# Exploring substitutions in a minibinder for an Endozoicomonas protein

The target is the oxidative damage protection protein from Endozoicomonas.

Target sequence: MTRMVHCVRLKKEAEGLMVPPLPGPKGQWVFENVSQEAWTEWQIHQTRLINEKHLNLMQPEARQYLTEQMDKYFKGEAVDAADGYVPETK

Starting binder sequence: GEEEEEEEEEYEFENEEEREEVLYWLKWQFENDYDLFISLGSPRQRRKLEELAEYIEEALETEDFKAYHKLMRRFLRMGDRVLEEWERRQ

Folding the sequences together gives this model.
Amino acid sequence: MTRMVHCVRLKKEAEGLMVPPLPGPKGQWVFENVSQEAWTEWQIHQTRLINEKHLNLMQPEARQYLTEQMDKYFKGEAVDAADGYVPETK
Amino acid sequence: GEEEEEEEEEYEFENEEEREEVLYWLKWQFENDYDLFISLGSPRQRRKLEELAEYIEEALETEDFKAYHKLMRRFLRMGDRVLEEWERRQ
């Protein structure tokens, strides 16, 4: 089954998510406004942030940081780069 | 053990409500990452991810946050390799 949304990140109609990816109002907003492609892009970035910055998810500062970066991503604001990521090919 | 690391930090929750909120957050983080990595992984990678996921699920059920942290760190490193290989195919 293909569900289409107008993806605020891609600025076009694209395949949406099958279920909300987060609980509560943020999850519902993403479900209605963000495509699978854009969500996957955020997930990749989040994985890199956690790995490169050695975030301890038990720490409230780490969880708050990730929430703030996700909010910026959804709003189209600049997000932090994952430190230490260097493309291997030149 | 003989390969000890002293980077592990213990965090003690202030109350039961904080503990439950953290547990809920950790569960959602794991489930989202699991879905992503499984969808992109090769059959061999998926088998390894599924095996590790069983231990992470046990850690969540028993509320073993130290085990969760160590296992999830491994899981995210495996996931990053899945993402890198998937990106090469694109």

All structures and binding effects here are model predictions, not experimental findings.

## F37W and F65Y

What comes of enlarging two binder aromatics, with F37W in helix 2 and F65Y in helix 4?

Prediction: The pair is computed to be strongly unfavorable, so the start remains the running best. W37 presses against target T47, which F37 only grazes, and Y65 still rests on target M58. These contacts do not explain the loss.

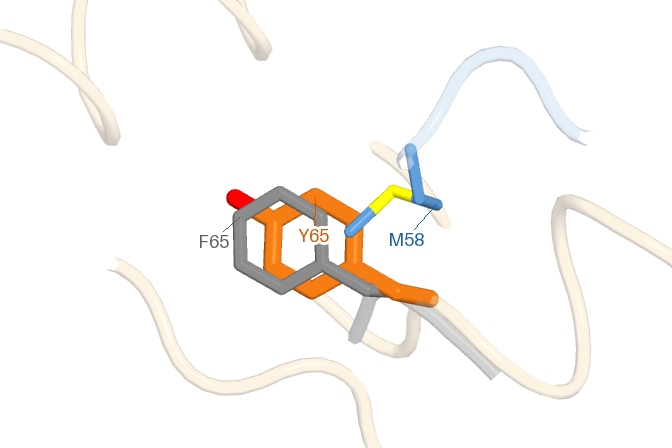
F65Y beside target M58, with the old side chain gray, the new one orange and the target blue. These views use one predicted model apiece and draw its polar contacts as dashes; only those that persist from model to model count as bonds in the text.

## L26Y and L76I

Can two binder leucines give way to L26Y in helix 2 and L76I in helix 4?

Prediction: This mutant is far less likely to bind, by the model. Originally, L26 meets target L57, while L76 meets target I50 and hydrogen-bonds through its backbone to target N51. The mutant cannot be placed reliably, so its contacts are unknown.

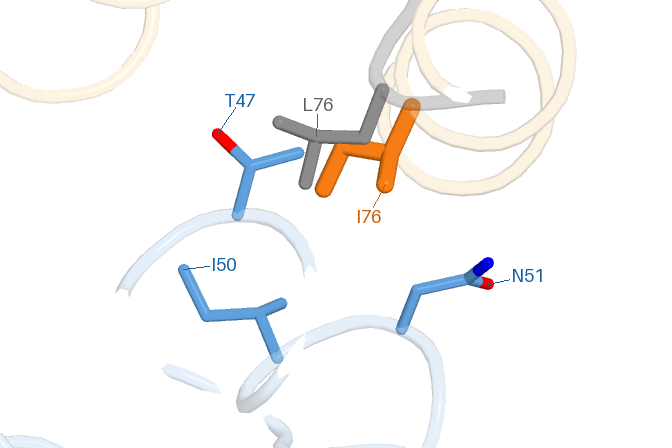
L76I with target T47, I50 and N51.

## Y24W and L26M

How does binder helix 2 take a larger ring, Y24W, and a more flexible chain, L26M?

Prediction: The substitutions are predicted to be deleterious. Position 24 loses target P23, and position 26 trades its packing against target L57 for a glancing touch on M58. Either loss could contribute.

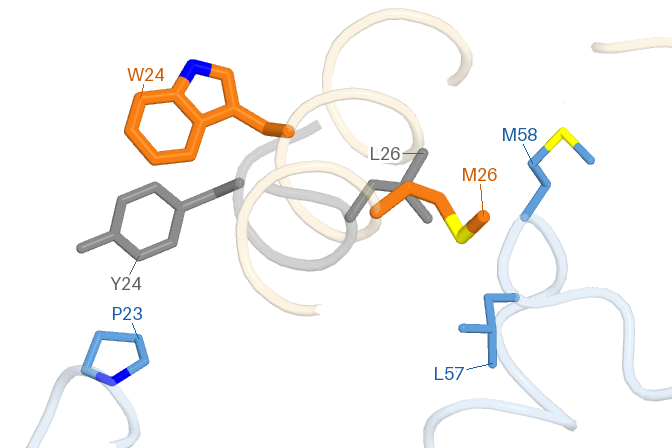
Y24W and L26M with target P23, L57 and M58.

## Y24P and L36P

What happens when Y24P and L36P put prolines into binder helix 2?

Prediction: They are predicted to diminish binding. Position 24 lets go of target P23, and position 36 now only brushes target Q43. Binder V22 gains target R63, but binder L83 loses target T47. Proline lacks a backbone amide hydrogen and may distort the helix.

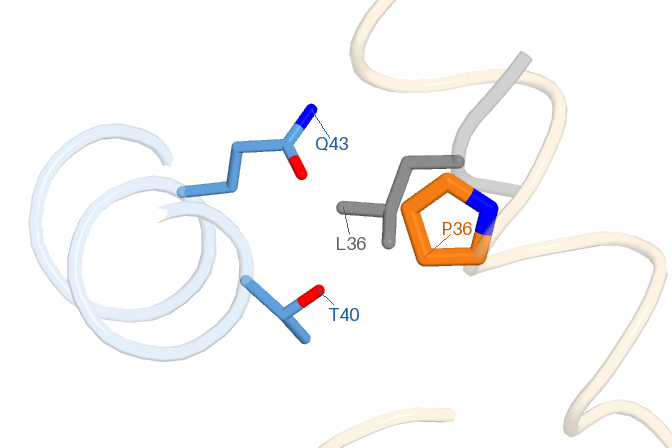
L36P with target T40 and Q43.

## V22W and W25D

What if binder helix 2 gains one tryptophan, V22W, and exchanges another for an acid, W25D?

Prediction: The exchange is predicted to be neutral. W22 keeps target M58 and adds P60 and R63. D25 replaces packing against target L57, R63 and L66 with a salt bridge to R63, and binder L26 loses target L57. Gains and losses may cancel.

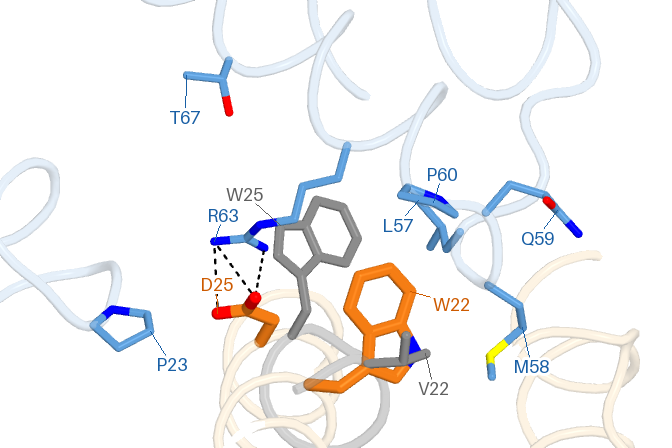
V22W and W25D with target residues including L57, M58, P60 and R63.

## V22M and L36I

Do the hydrophobic swaps V22M and L36I in binder helix 2 matter?

Prediction: By the model, binding is about as likely as before. M22 adds target R63 to M58, and I36 adds target T40 to Q43. Binder Q29 gains a hydrogen bond to target Q46, while binder N32 loses its backbone bond to target Q43.

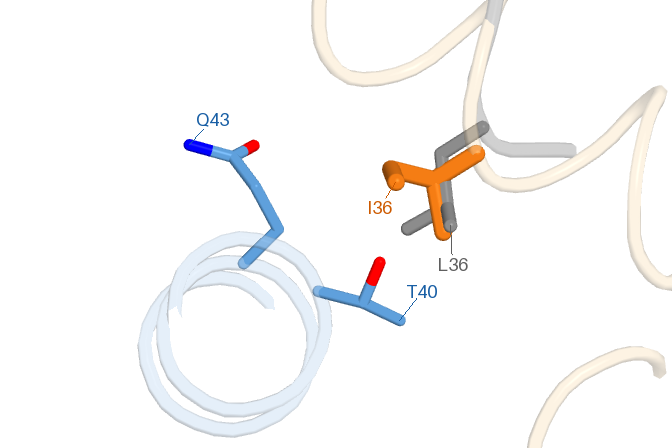
L36I with target T40 and Q43.

## Q29S and F65Y

How does the binder fare with a shorter polar residue in helix 2, Q29S, alongside F65Y in helix 4?

Prediction: The result is computed to be unfavorable. Q29 skims target Q46, I50 and L57, whereas S29 skims only L57. Y65 retains target M58, but binder N32 and L83 lose target P21 and T47, respectively. Both mutants containing F65Y suffer, though neither isolates it.

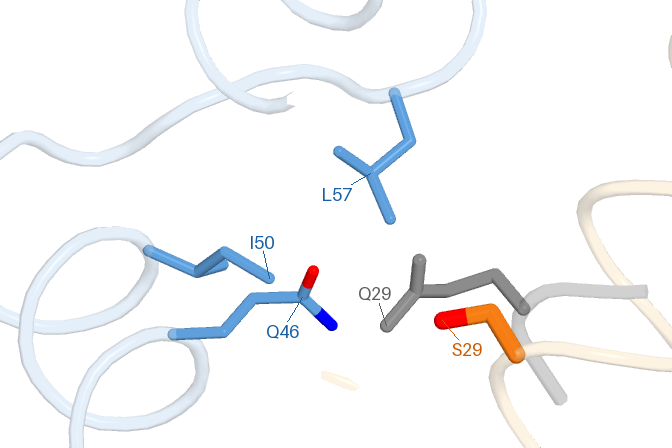
Q29S with target Q46, I50 and L57.

## Y24A and F37Y

What follows from removing a ring, Y24A, and adding a hydroxyl, F37Y, in binder helix 2?

Prediction: The pair is predicted to be beneficial, and both substitutions enter the running best. Y37 turns a faint contact with target T47 into a hydrogen bond. A24 gives up target P23, while binder V22 gains target R63. Pairing the tyrosine and threonine hydroxyls plausibly helps, though Y24A may contribute.

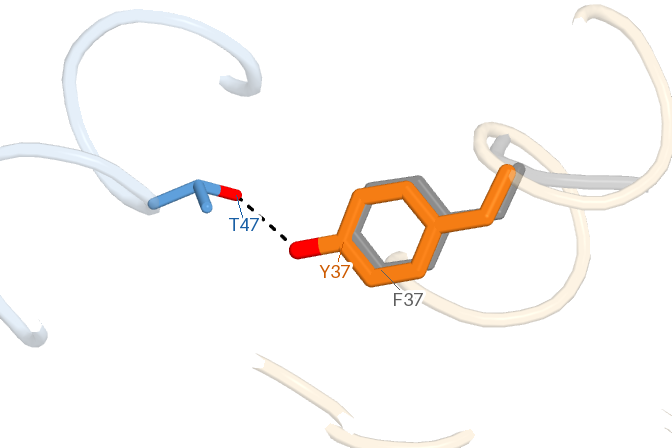
F37Y with target T47.

## H69N and L83I

How does binder helix 4 respond to H69N and L83I?

Prediction: The computed effect is neutral. Like histidine, N69 hydrogen-bonds to target N56, though its packing shifts from N56 to M58. I83 preserves leucine's contacts with target I44 and T47, and binder L26 loses target L57. Each replacement seems to do much the same job as the original.

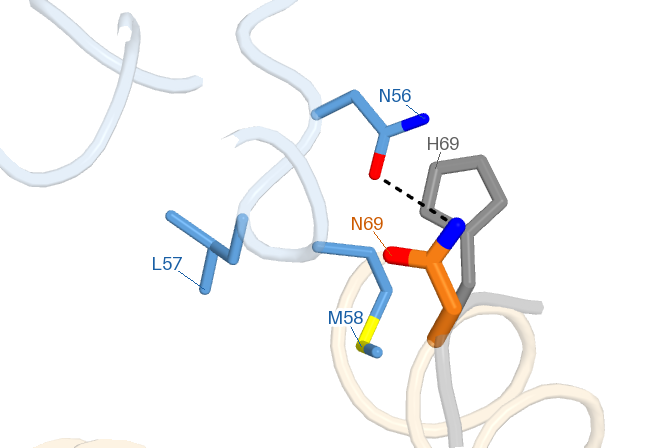
H69N with target N56, L57 and M58.

## Y37T and W86Y

What does shrinking two binder aromatics do, through Y37T in helix 2 and W86Y in helix 4?

Prediction: It is predicted to diminish binding sharply. T37 loses the hydrogen bond to target T47, probably because its hydroxyl cannot reach, and Y86 loses a slight touch on target I44. Binder D33 picks up a bond to T47, but binder V22 loses target R63 and binder H69 its bond to target N56.

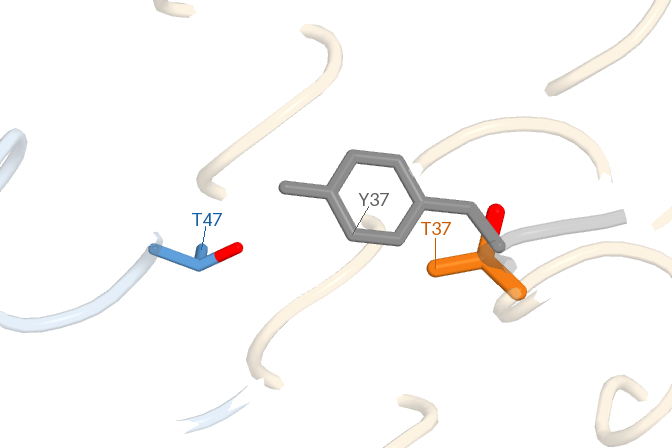
Y37T with target T47.

## H69L and D80Q

What if binder helix 4 gains a hydrophobic residue, H69L, and sheds a charge, D80Q?

Prediction: Modelled binding is essentially unchanged. L69 cannot make histidine's hydrogen bond but lies against target N56 and M58. Q80 exchanges a salt bridge with target R48 for a hydrogen bond to target N51. Target M58 gains binder F13 and loses binder L26.

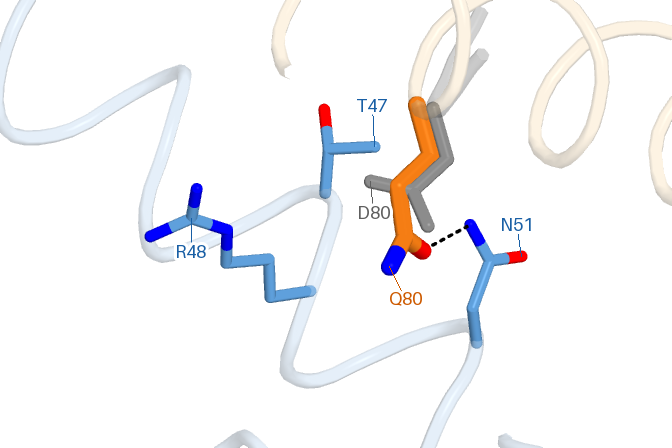
D80Q with target T47, R48 and N51.

## L36M and R77N

Where do L36M in helix 2 and R77N in helix 4 leave the binder?

Prediction: It is less likely to bind, by the model. M36 keeps target Q43 and adds I44, while position 77 stays in marginal contact with target N51. The contacts offer no clear reason for the decline.

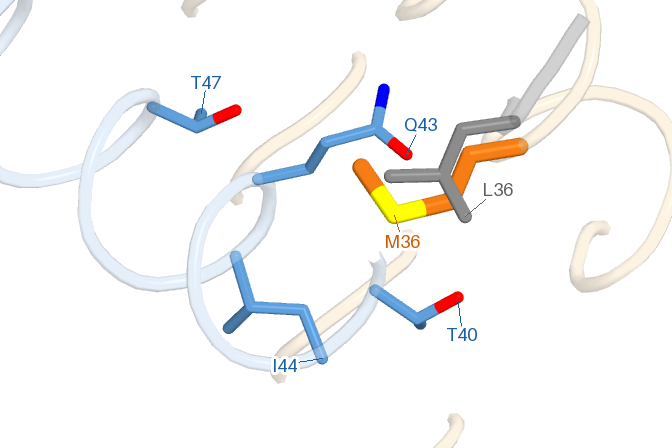
L36M with target T40, Q43, I44 and T47.

## D80E and E84R

Does a longer acid, D80E, with a charge reversal, E84R, make a difference in binder helix 4?

Prediction: Together they are predicted to be neutral. E80 hydrogen-bonds to target N51 instead of bridging to target R48, so one polar contact may stand in for another. Position 84 only grazes R48 with either charge.

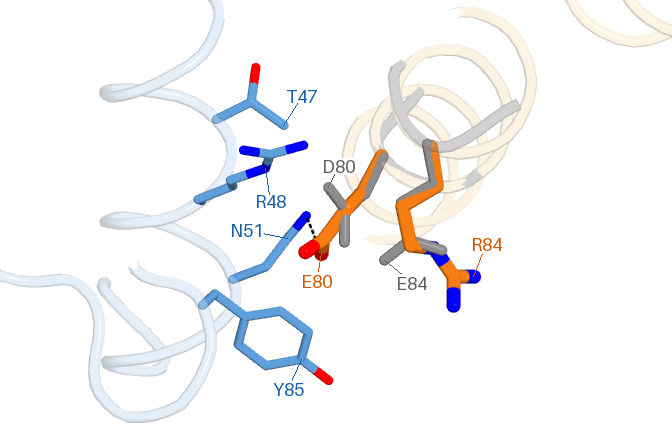
D80E and E84R with target residues including R48 and N51.

## W28A and D33F

What happens when binder helix 2 loses one aromatic, W28A, and gains another, D33F?

Prediction: The pair is predicted to boost binding greatly, and both substitutions join the running best. Where D33 only brushes target Q43, Q46 and T47, F33 settles against them and I50. A28 keeps target L22 but releases P21 and P23.

Elsewhere, binder A24 meets target P23, binder Q29 hydrogen-bonds to target Q46, and binder Y68 reaches target L57. Binder W25 loses target L66, and binder N32 its backbone bond to target Q43. A ring may suit the nonpolar parts of this target helix better than a carboxylate, and removing tryptophan may let neighbors approach, but the effects are not separated.

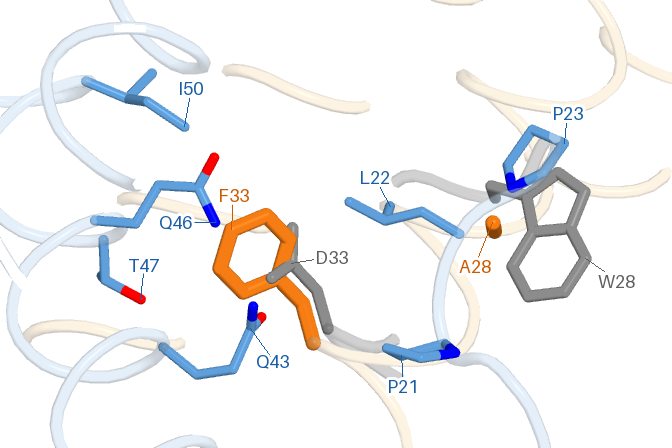
W28A and D33F with target P21, L22, P23, Q43, Q46, T47 and I50.

## F33T and H69Y

How does the binder handle a smaller residue in helix 2, F33T, and a larger one in helix 4, H69Y?

Prediction: This mutant is about as likely to bind as the running best, by the model. T33 retains just a light touch on target Q43. Y69 contacts target N56 without the hydrogen bond, and binder Y68 loses target L57. Either Y69 compensates or F33 matters less than its contacts suggest.

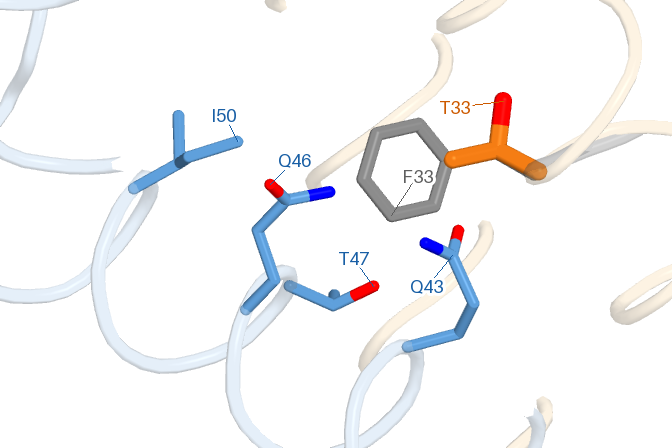
F33T with target Q43, Q46, T47 and I50.

## Y37D and H69N

What results from an acid in binder helix 2, Y37D, combined with H69N in helix 4?

Prediction: The combination is predicted to be deleterious. D37 loses the bond to target T47, while N69 keeps the bond to target N56 and leans on M58. Binder L26 and Y68 lose target L57, and binder F33 loses target Q43. Since H69N is tolerated in an earlier pair, Y37D is the likelier cause.

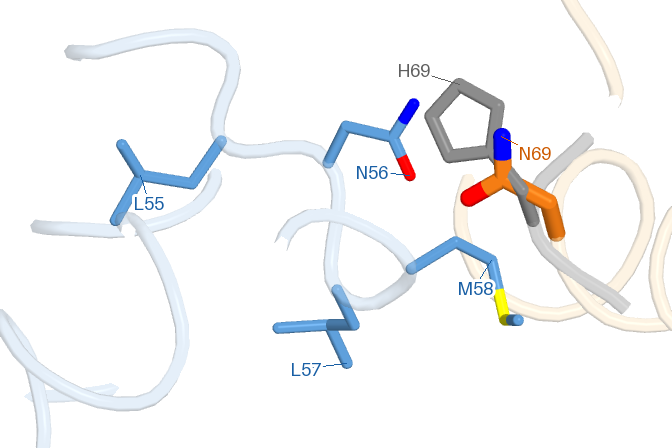
H69N with target L55, N56, L57 and M58.

## D80Q and E84D

What about neutralizing one acid in binder helix 4, D80Q, and shortening another, E84D?

Prediction: The outcome is computed to be neutral, and the running best stands. Q80 rests against target R48 and N51, hydrogen-bonding to the latter. Position 84, previously just skimming R48, takes over the salt bridge, which may compensate. Binder F33 loses target Q43, and binder Y68 loses target L57.

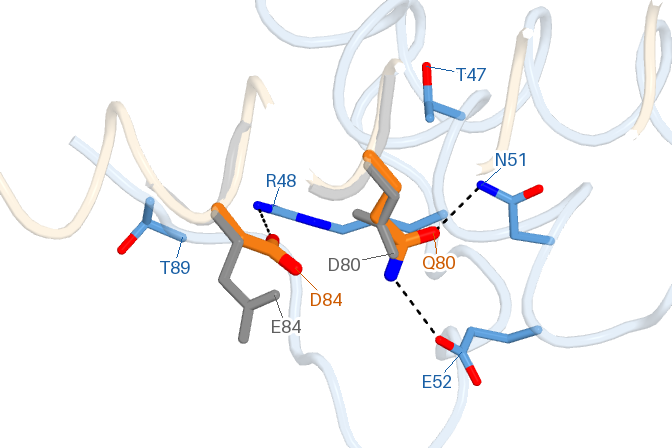
D80Q and E84D with target residues including R48, N51 and E52.

## The overall best design

The best design carries Y24A, W28A, D33F and F37Y. By the model, it is far more likely to bind than the start, and its interface is confidently predicted.

Final binder sequence: GEEEEEEEEEYEFENEEEREEVLAWLKAQFENFYDLYISLGSPRQRRKLEELAEYIEEALETEDFKAYHKLMRRFLRMGDRVLEEWERRQ

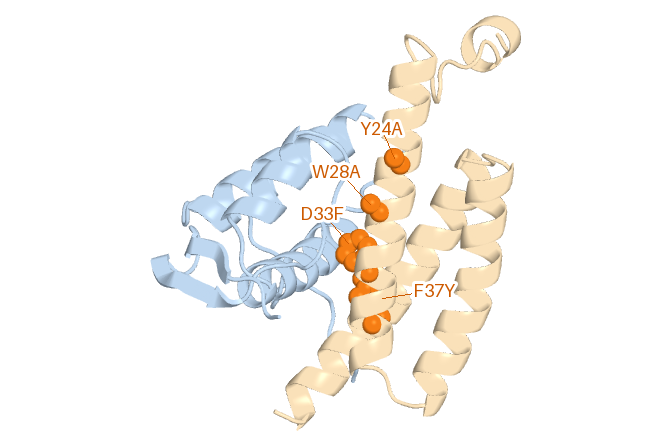
The final complex, with the target pale blue, the binder pale orange and the substituted side chains as orange spheres.

## What this target wants from a binder

The predictions favor hydrophobic cover for the target loop at L57 and M58, supplied by binder W25, L26, F65 and Y68. Along the target helix from Q43 to I50, binder F33, L36, L76 and L83 provide nonpolar packing, although F33 may be replaceable. Tyrosine appears to suit binder position 37, carrying a hydroxyl far enough to bond with target T47. Small residues at binder positions 24 and 28 fit beside target L22 and P23.

Polar contacts complete the interface. Binder Q29 bonds to target Q46, and binder N32 to the backbone of target P21. Binder position 69 accepts varied side chains near target N56, and position 80 accepts an acid or amide near target R48 and N51.

The predictions disfavor prolines in binder helix 2, short polar residues or tryptophan at 37, tyrosine at 65, methionine at 36, and the tested replacements of L26 and L76. Because all substitutions come in pairs, each single-position preference remains an inference.